# Designing a minibinder for AmmeMemoRadiSam system protein A

Target, from a Spirochaetales bacterium: MRTTEQSMLLSLARESICSSLGLVSTEVFDSISKSASPIYQQQRGLFVTLKKLDGESSYSLRGCIGNIFGFASLVESVIDLAREAAFHDPRFPPVRLDELPSLVIEISVLSRPRRVDSYEEIRIGTDGVILSKGTNRAVFLPQVAVEQGWDRQEMLEGLCMKAGLSPNAWRESRCVLEVFQAEVFSEEE

Starting binder: MEELIEKLKKYLKENKGMEESEVRIRPDRLIFWPASPEDAGRVFIFFRDEDNNILKMVEKFIH

Computed backbone of the complex, before any changes:
């Protein structure tokens, strides 16, 4: 994805949040609608992360909501998930108008997941992982295992527990493992 | 509202494997997520009208 496309998606996310707070604008959306770039119509998994500045250089999580599988266009998904992260993340109260200047938006665009036949194909630090067994499902983004200091088996045990399964369920043939990568960009480079 | 919440919790347990959940009430939706801190990754959002009819359900992820 080009730097200009990344900047446009970040601006779109901010426009969406601002519009929901009464600062209504469609300028970014209209500019994207006139663009010939095919990326805006792709159907991709996506996470929108909001961080809040609480000092000169300190950020804390303010909201983060995403989809693993994108059935809407990238443009529609950014608009929706920016609002979801800002107003409907159950861990936080809705974002207020006076918080907008202290917010930093980050977008993670996911590759299409692919099934792996062996857990040994999973690359810690590179791959996000989806685990599914029947109706039970969980996901870790690529950075999670690195942030936790987990090896592959520790990560898989955590993923099973996150899916509501026993820690060793990933060894079962009925358990499906998929991998994906994420392209991450933020308003602060 | 309590009766609706309990029906939806039962649905999530039986159909999504979410044994215990907490709920957040918003004007247009009910947001359910696992009661256990270790399971804080899945979120089920039930959109509702003014009469509490459920319009749709979506699964999203918090991170």
């Amino acid at each position: 994805m080009r730097t200009t496309e990344q900047s446009m998606l970040l601006s779109l996310a901010r426009e969406s949040i601002c519009s929901s707070l009464g600062l209504v604008s469609t300028e970014v959306f209209d500019s994207i609608s006139k663009s010939a770039s095919p990326i805006y119509q792709q159907q991709r998994g996506l996470f929108v992360t909001l961080k809040k500045l609480d000092g000169e250089s300190s950020y804390s999580l303010r909201g983060c909501i995403g989809n693993i599988f994108g059935f809407a266009s990238l443009v529609e998904s950014v608009i929706d998930l920016a609002r979801e992260a800002a107003f409907h993340d159950p861990r936080f109260p809705p974002v207020r108008l006076d918080e907008l200047p202290s917010l930093v938006i980050e977008i993670s665009v996911l590759s299409r997941p692919r099934r792996v036949d062996s857990y040994e194909e999973i690359r810690i630090g590179t791959d996000g992982v989806i685990l599914s067994k029947g109706t039970n499902r969980a996901v870790f983004l690529p950075q999670v295992a690195v942030e936790q200091g987990w090896d592959r088996q520790e990560m898989l045990e955590g993923l099973c527990m996150k899916a509501g399964l026993s820690p060793n369920a990933w060894r079962e043939s009925r358990c499906v493992l998929e991998v994906f990568q994420a392209e991450v960009f933020s308003e602060e480079e | 509202m309590e009766e609706l919440i309990e029906k939806l919790k039962k649905y999530l347990k039986e159909n999504k494997g979410m044994e215990e959940s907490e709920v957040r009430i918003r004007p247009d939706r009910l947001i359910f997520w696992p009661a256990s801190p270790e399971d804080a990754g899945r979120v089920f959002i039930f959109f509702r009208d003014e009469d509490n009819n459920i319009l749709k359900m979506v699964e999203k992820f918090i991170h």

All structures and binding changes here were predicted by computer, and none was measured experimentally.

## The binder's fourth strand

The predicted result of K60R+F61K was a setback. Binder K60 had formed a salt bridge with target D80 and leaned on I65 and L81, while F61 had rested against target F47, I68 and V139. The variant could not be placed reliably. Charge among those nonpolar groups was plausibly costly, though the mutations were not separated.

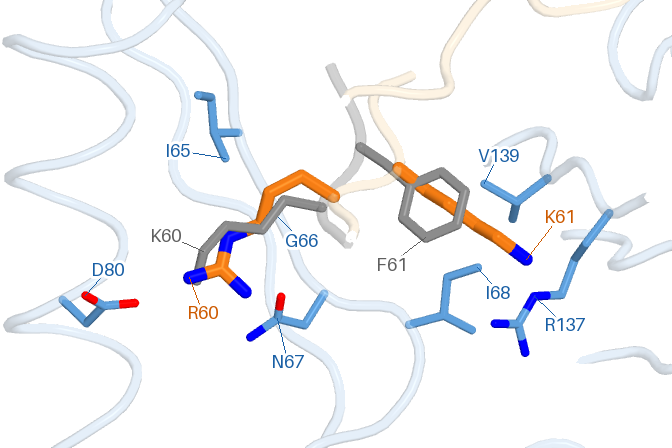
K60R+F61K overlaid on the earlier pose near target I65, I68, D80 and V139, with old side chains gray, new ones orange and target residues blue. In every panel, a dashed line is a polar contact in that particular model; only those that persist from model to model count as bonds in the text.

K16Y+F61Y was modelled as favorable and became the current lead. Y61 kept the phenylalanine's packing and its backbone hydrogen bond with target G66. On the binder's first helix, K16 had grazed target T135, and Y16 grazed N136 too. Nearby N15 gained a backbone hydrogen bond to T135. Neither tyrosine could be credited alone.

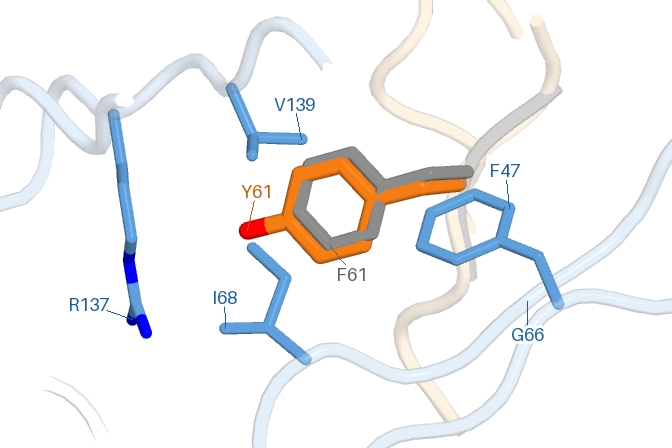
F61Y beside target F47, G66, I68 and V139.

For E59L+I62V, predicted affinity fell sharply, and no trustworthy pose emerged. Leucine could not reproduce E59's salt bridge with target R137, and valine shortened a side chain that had lain against target I65 and R91. Either loss could have mattered.

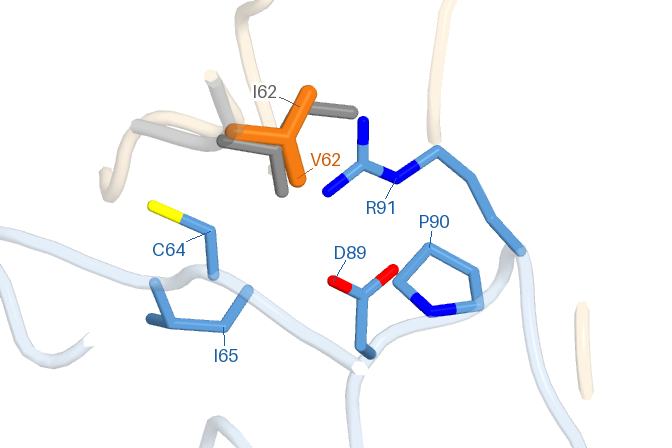
I62V near target C64, I65 and R91.

## The second and third strands and their connecting loop

With R29M in place, the binder was predicted to trail the current lead badly. R29, on the second strand, had paired with target E84 and lain against H88. The variant's placement was uncertain, but methionine retains a long flexible chain without the charge, so the salt bridge was probably important.

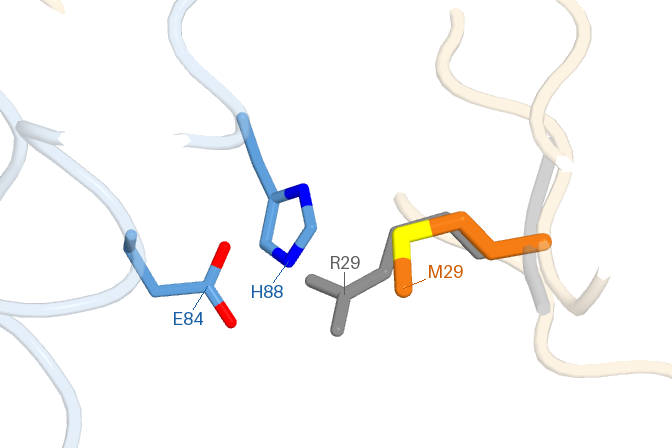
R29M beside target E84 and H88.

A35P+A40G brought a computed improvement and was carried forward. Loop position 35 made no lasting target contact before or after. Position 40 went from packing against target K162 to brushing it, while binder P37 settled against target R91. Proline restricts a backbone and glycine frees it, so the pair may have reshaped the loop.

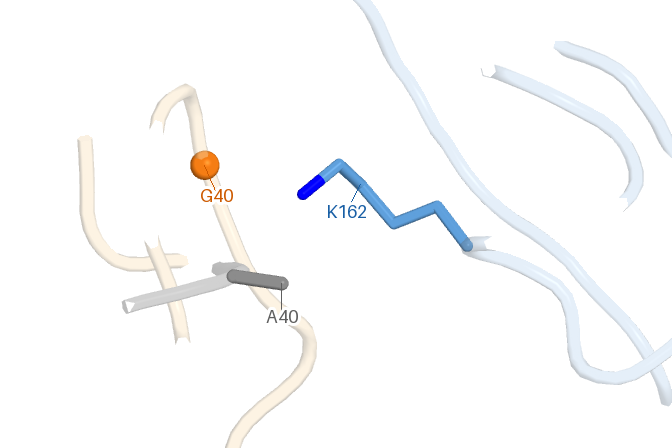
A40G near target K162, with the old binder overlaid on the new pose.

R29Q+R42D was strongly unfavorable in the model, leaving no dependable pose. Glutamine again removed the charge facing target E84. On the third strand, R42 had hydrogen-bonded to the backbone of target T135 and packed against R137 despite their like charges. Aspartate might seem a better partner for R137, but the accompanying mutation obscured its effect.

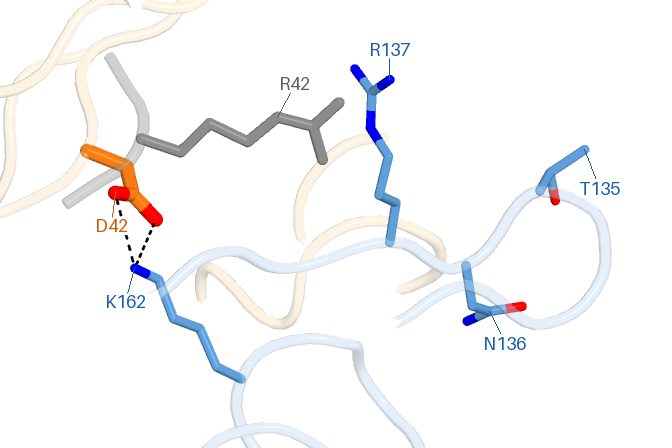
R42D near target T135, N136 and R137.

Predicted affinity dropped steeply for D39V+R42F, whose binding position was also unresolved. Loop residue D39 had touched target V144 and hydrogen-bonded to Q148. Neither new side chain can form such polar bonds, which may explain the result without showing which position mattered more.

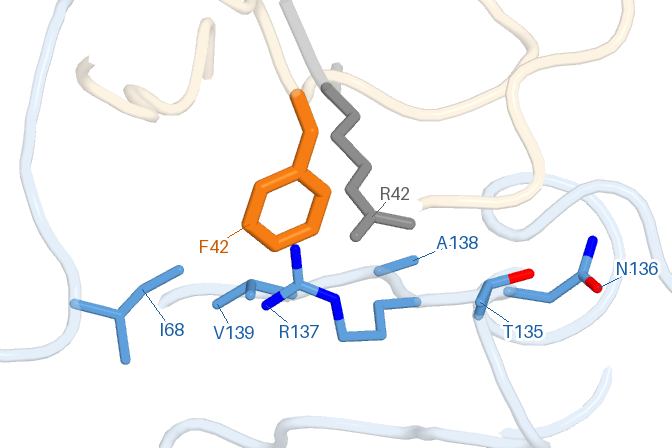
R42F near target T135, R137 and V139.

## The surface around target H88, P90 and R91

With I62V alone, the binder appeared to underperform the current lead in the prediction. Valine still touched target I65 and R91, so the contacts offered no clear explanation. Isoleucine's extra carbon may simply have filled the space better.

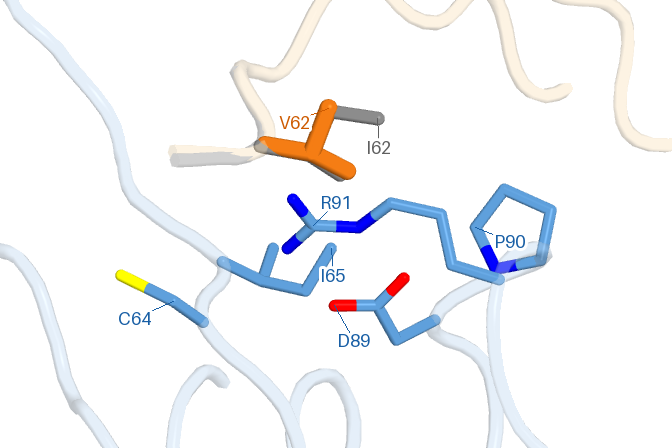
I62V beside target I65, P90 and R91.

R26Y was a predicted improvement and became the current lead. On the first strand, R26 had hydrogen-bonded to target H88 and the backbone of F87. Tyrosine gave up those bonds but kept the packing against H88, and binder R24 gained a hydrogen bond to the backbone of target F92. An aromatic ring may suit the histidine better than a flexible, charged chain.

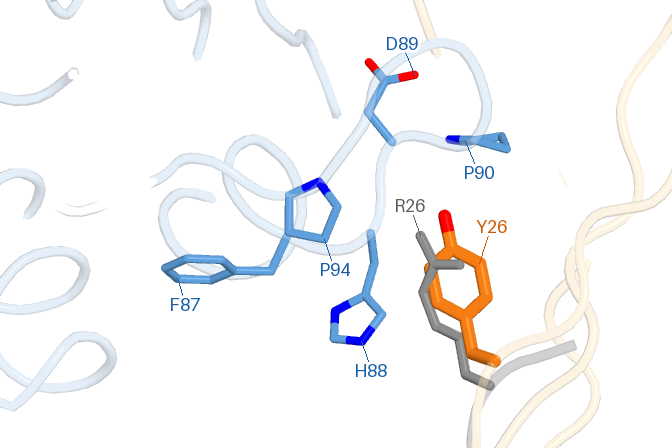
R26Y beside target F87, H88 and P90.

R24K+Y26R was computed to be highly unfavorable. K24 still lay against target P90 but lacked the arginine's hydrogen bonds to the P90 and F92 backbone. R26 regained its bond to target F87 without packing against H88, and binder D39 added a backbone hydrogen bond to target K162. Undoing the helpful tyrosine probably contributed, though lysine's share was unknown.

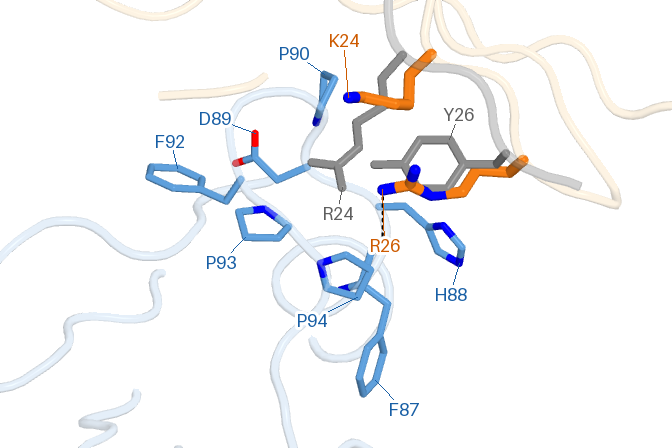
R24K+Y26R near target F87, H88, P90 and F92.

For P37N, predicted affinity stayed about level, and proline was retained. In the current lead, this loop residue only skimmed target K162, and asparagine found no consistent partner. The position seemed to contribute little directly.

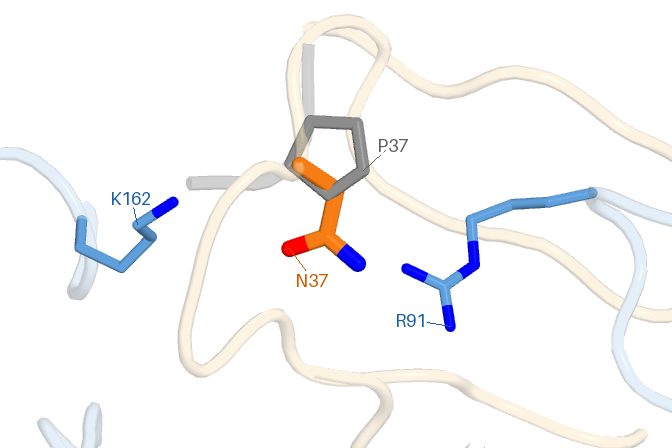
P37N near target R91 and K162.

With N15Y+I62D, the modelled binder fell far behind the current lead. Y15 preserved the backbone hydrogen bond to target T135. D62 formed a salt bridge with target R91 but lost contact with I65. Together with the valine result, this suggested that nonpolar bulk mattered more here than charge pairing, although N15Y may also have hurt.

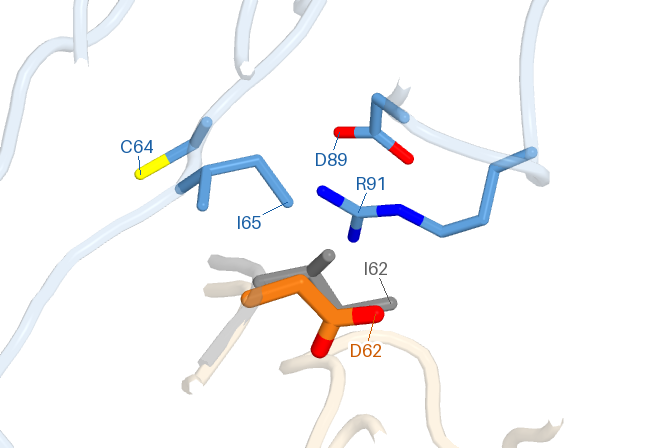
I62D beside target I65, D89 and R91.

R24K+V43I gave a predicted improvement and took over as the current lead. This time K24 kept both the packing on target P90 and the bond to F92's backbone, losing the bond to P90. On the third strand, I43 just reached target I65, where valine had made no regular contact, and binder D39 came to rest on target F140. Lysine was evidently acceptable alongside Y26, though neither mutation was isolated.

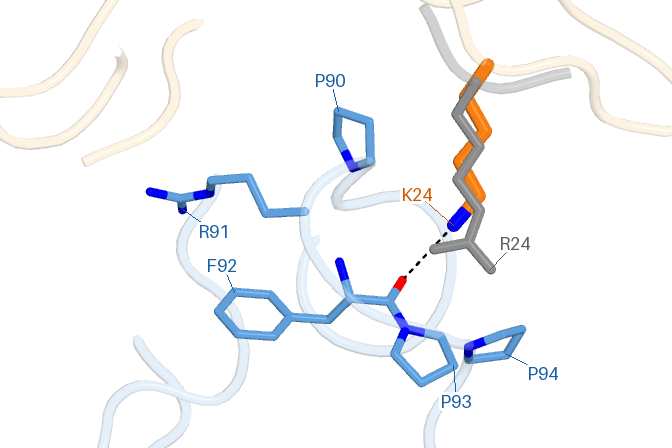
R24K beside target P90, R91 and F92.

## The first helix and the edge near target T135

N15Q+Y26R was markedly unfavorable in the prediction. Q15 lost the backbone hydrogen bond to target T135, while R26 bonded to target F87 and packed against H88. Binder K60 and I62 gained packing on target E84 and I65, respectively, but K24 lost its bond to target F92, and the loop lost contacts with target F140 and K162. Restoring R26 had again accompanied a large decline, although N15Q could have shared the blame.

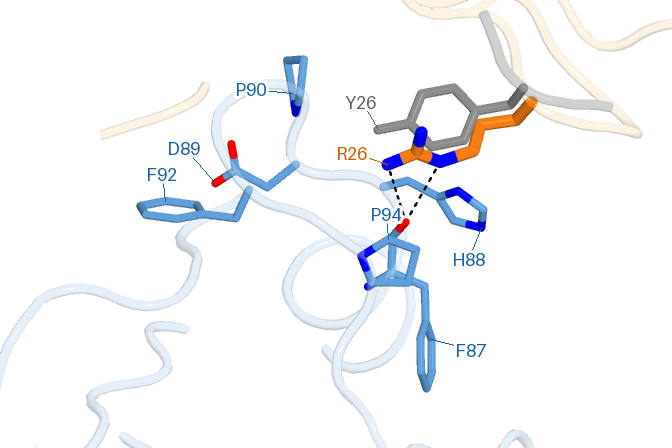
Y26R near target F87, H88 and F92.

For G17V+E59Q, expected affinity fell below that of the current lead. Just past the helix, G17 had grazed target N136, and valine added only a light touch on T135. Q59 gave up the salt bridge with target R137 and merely brushed N67, while the binder again lost its contacts with target F140 and K162. The missing charge was a plausible cause, but so was replacing a flexible loop glycine.

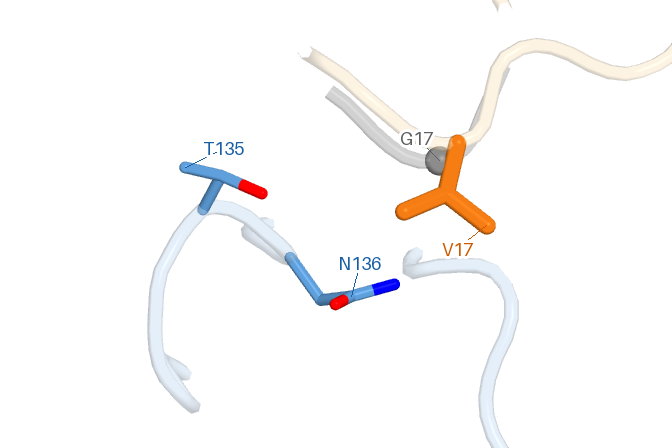
G17V near target T135 and N136.

## The whole interface

The best design carried K16Y+R24K+R26Y+A35P+A40G+V43I+F61Y. It was predicted to bind far better than the starting binder, with a confidently modelled interface.

Final binder: MEELIEKLKKYLKENYGMEESEVKIYPDRLIFWPPSPEDGGRIFIFFRDEDNNILKMVEKYIH

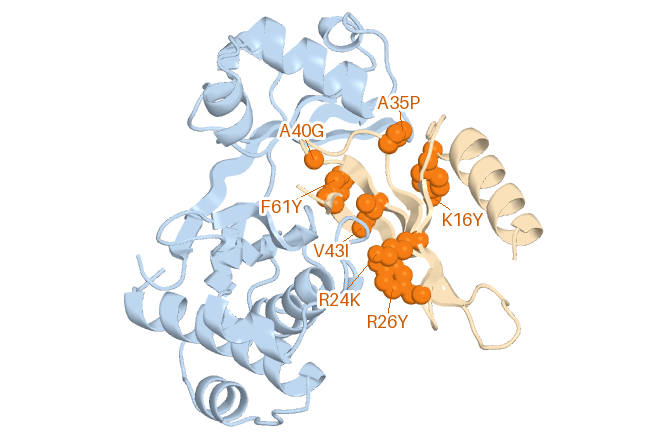
The final complex, with the target pale blue, the binder pale orange and side chains that differ from the start as orange spheres.

The predictions favored a fourth strand that hydrogen-bonds to the backbone of target C64 and G66. Along it, they favored an aromatic ring at binder position 61 against target F47, I68 and V139, isoleucine at 62 by target R91, and the unchanged H63 against target F47 and L141.

Around target H88 and P90, the preferred binder offered tyrosine at 26, the untested nonpolar pair I31 and W33, and lysine or arginine at 24 to reach the backbone of target F92. The clearest charge requirement was binder R29 opposite target E84. Keeping K60 by target D80 and E84, E59 by target R137, and N15, D39 and R42 also looked prudent, though these were changed only in pairs.

The predictions argued against neutralizing position 29, shrinking 62 or returning to arginine at 26, and more tentatively against charge at 61 or 62. Additional hydrogen bonds or salt bridges did not by themselves make a better predicted binder.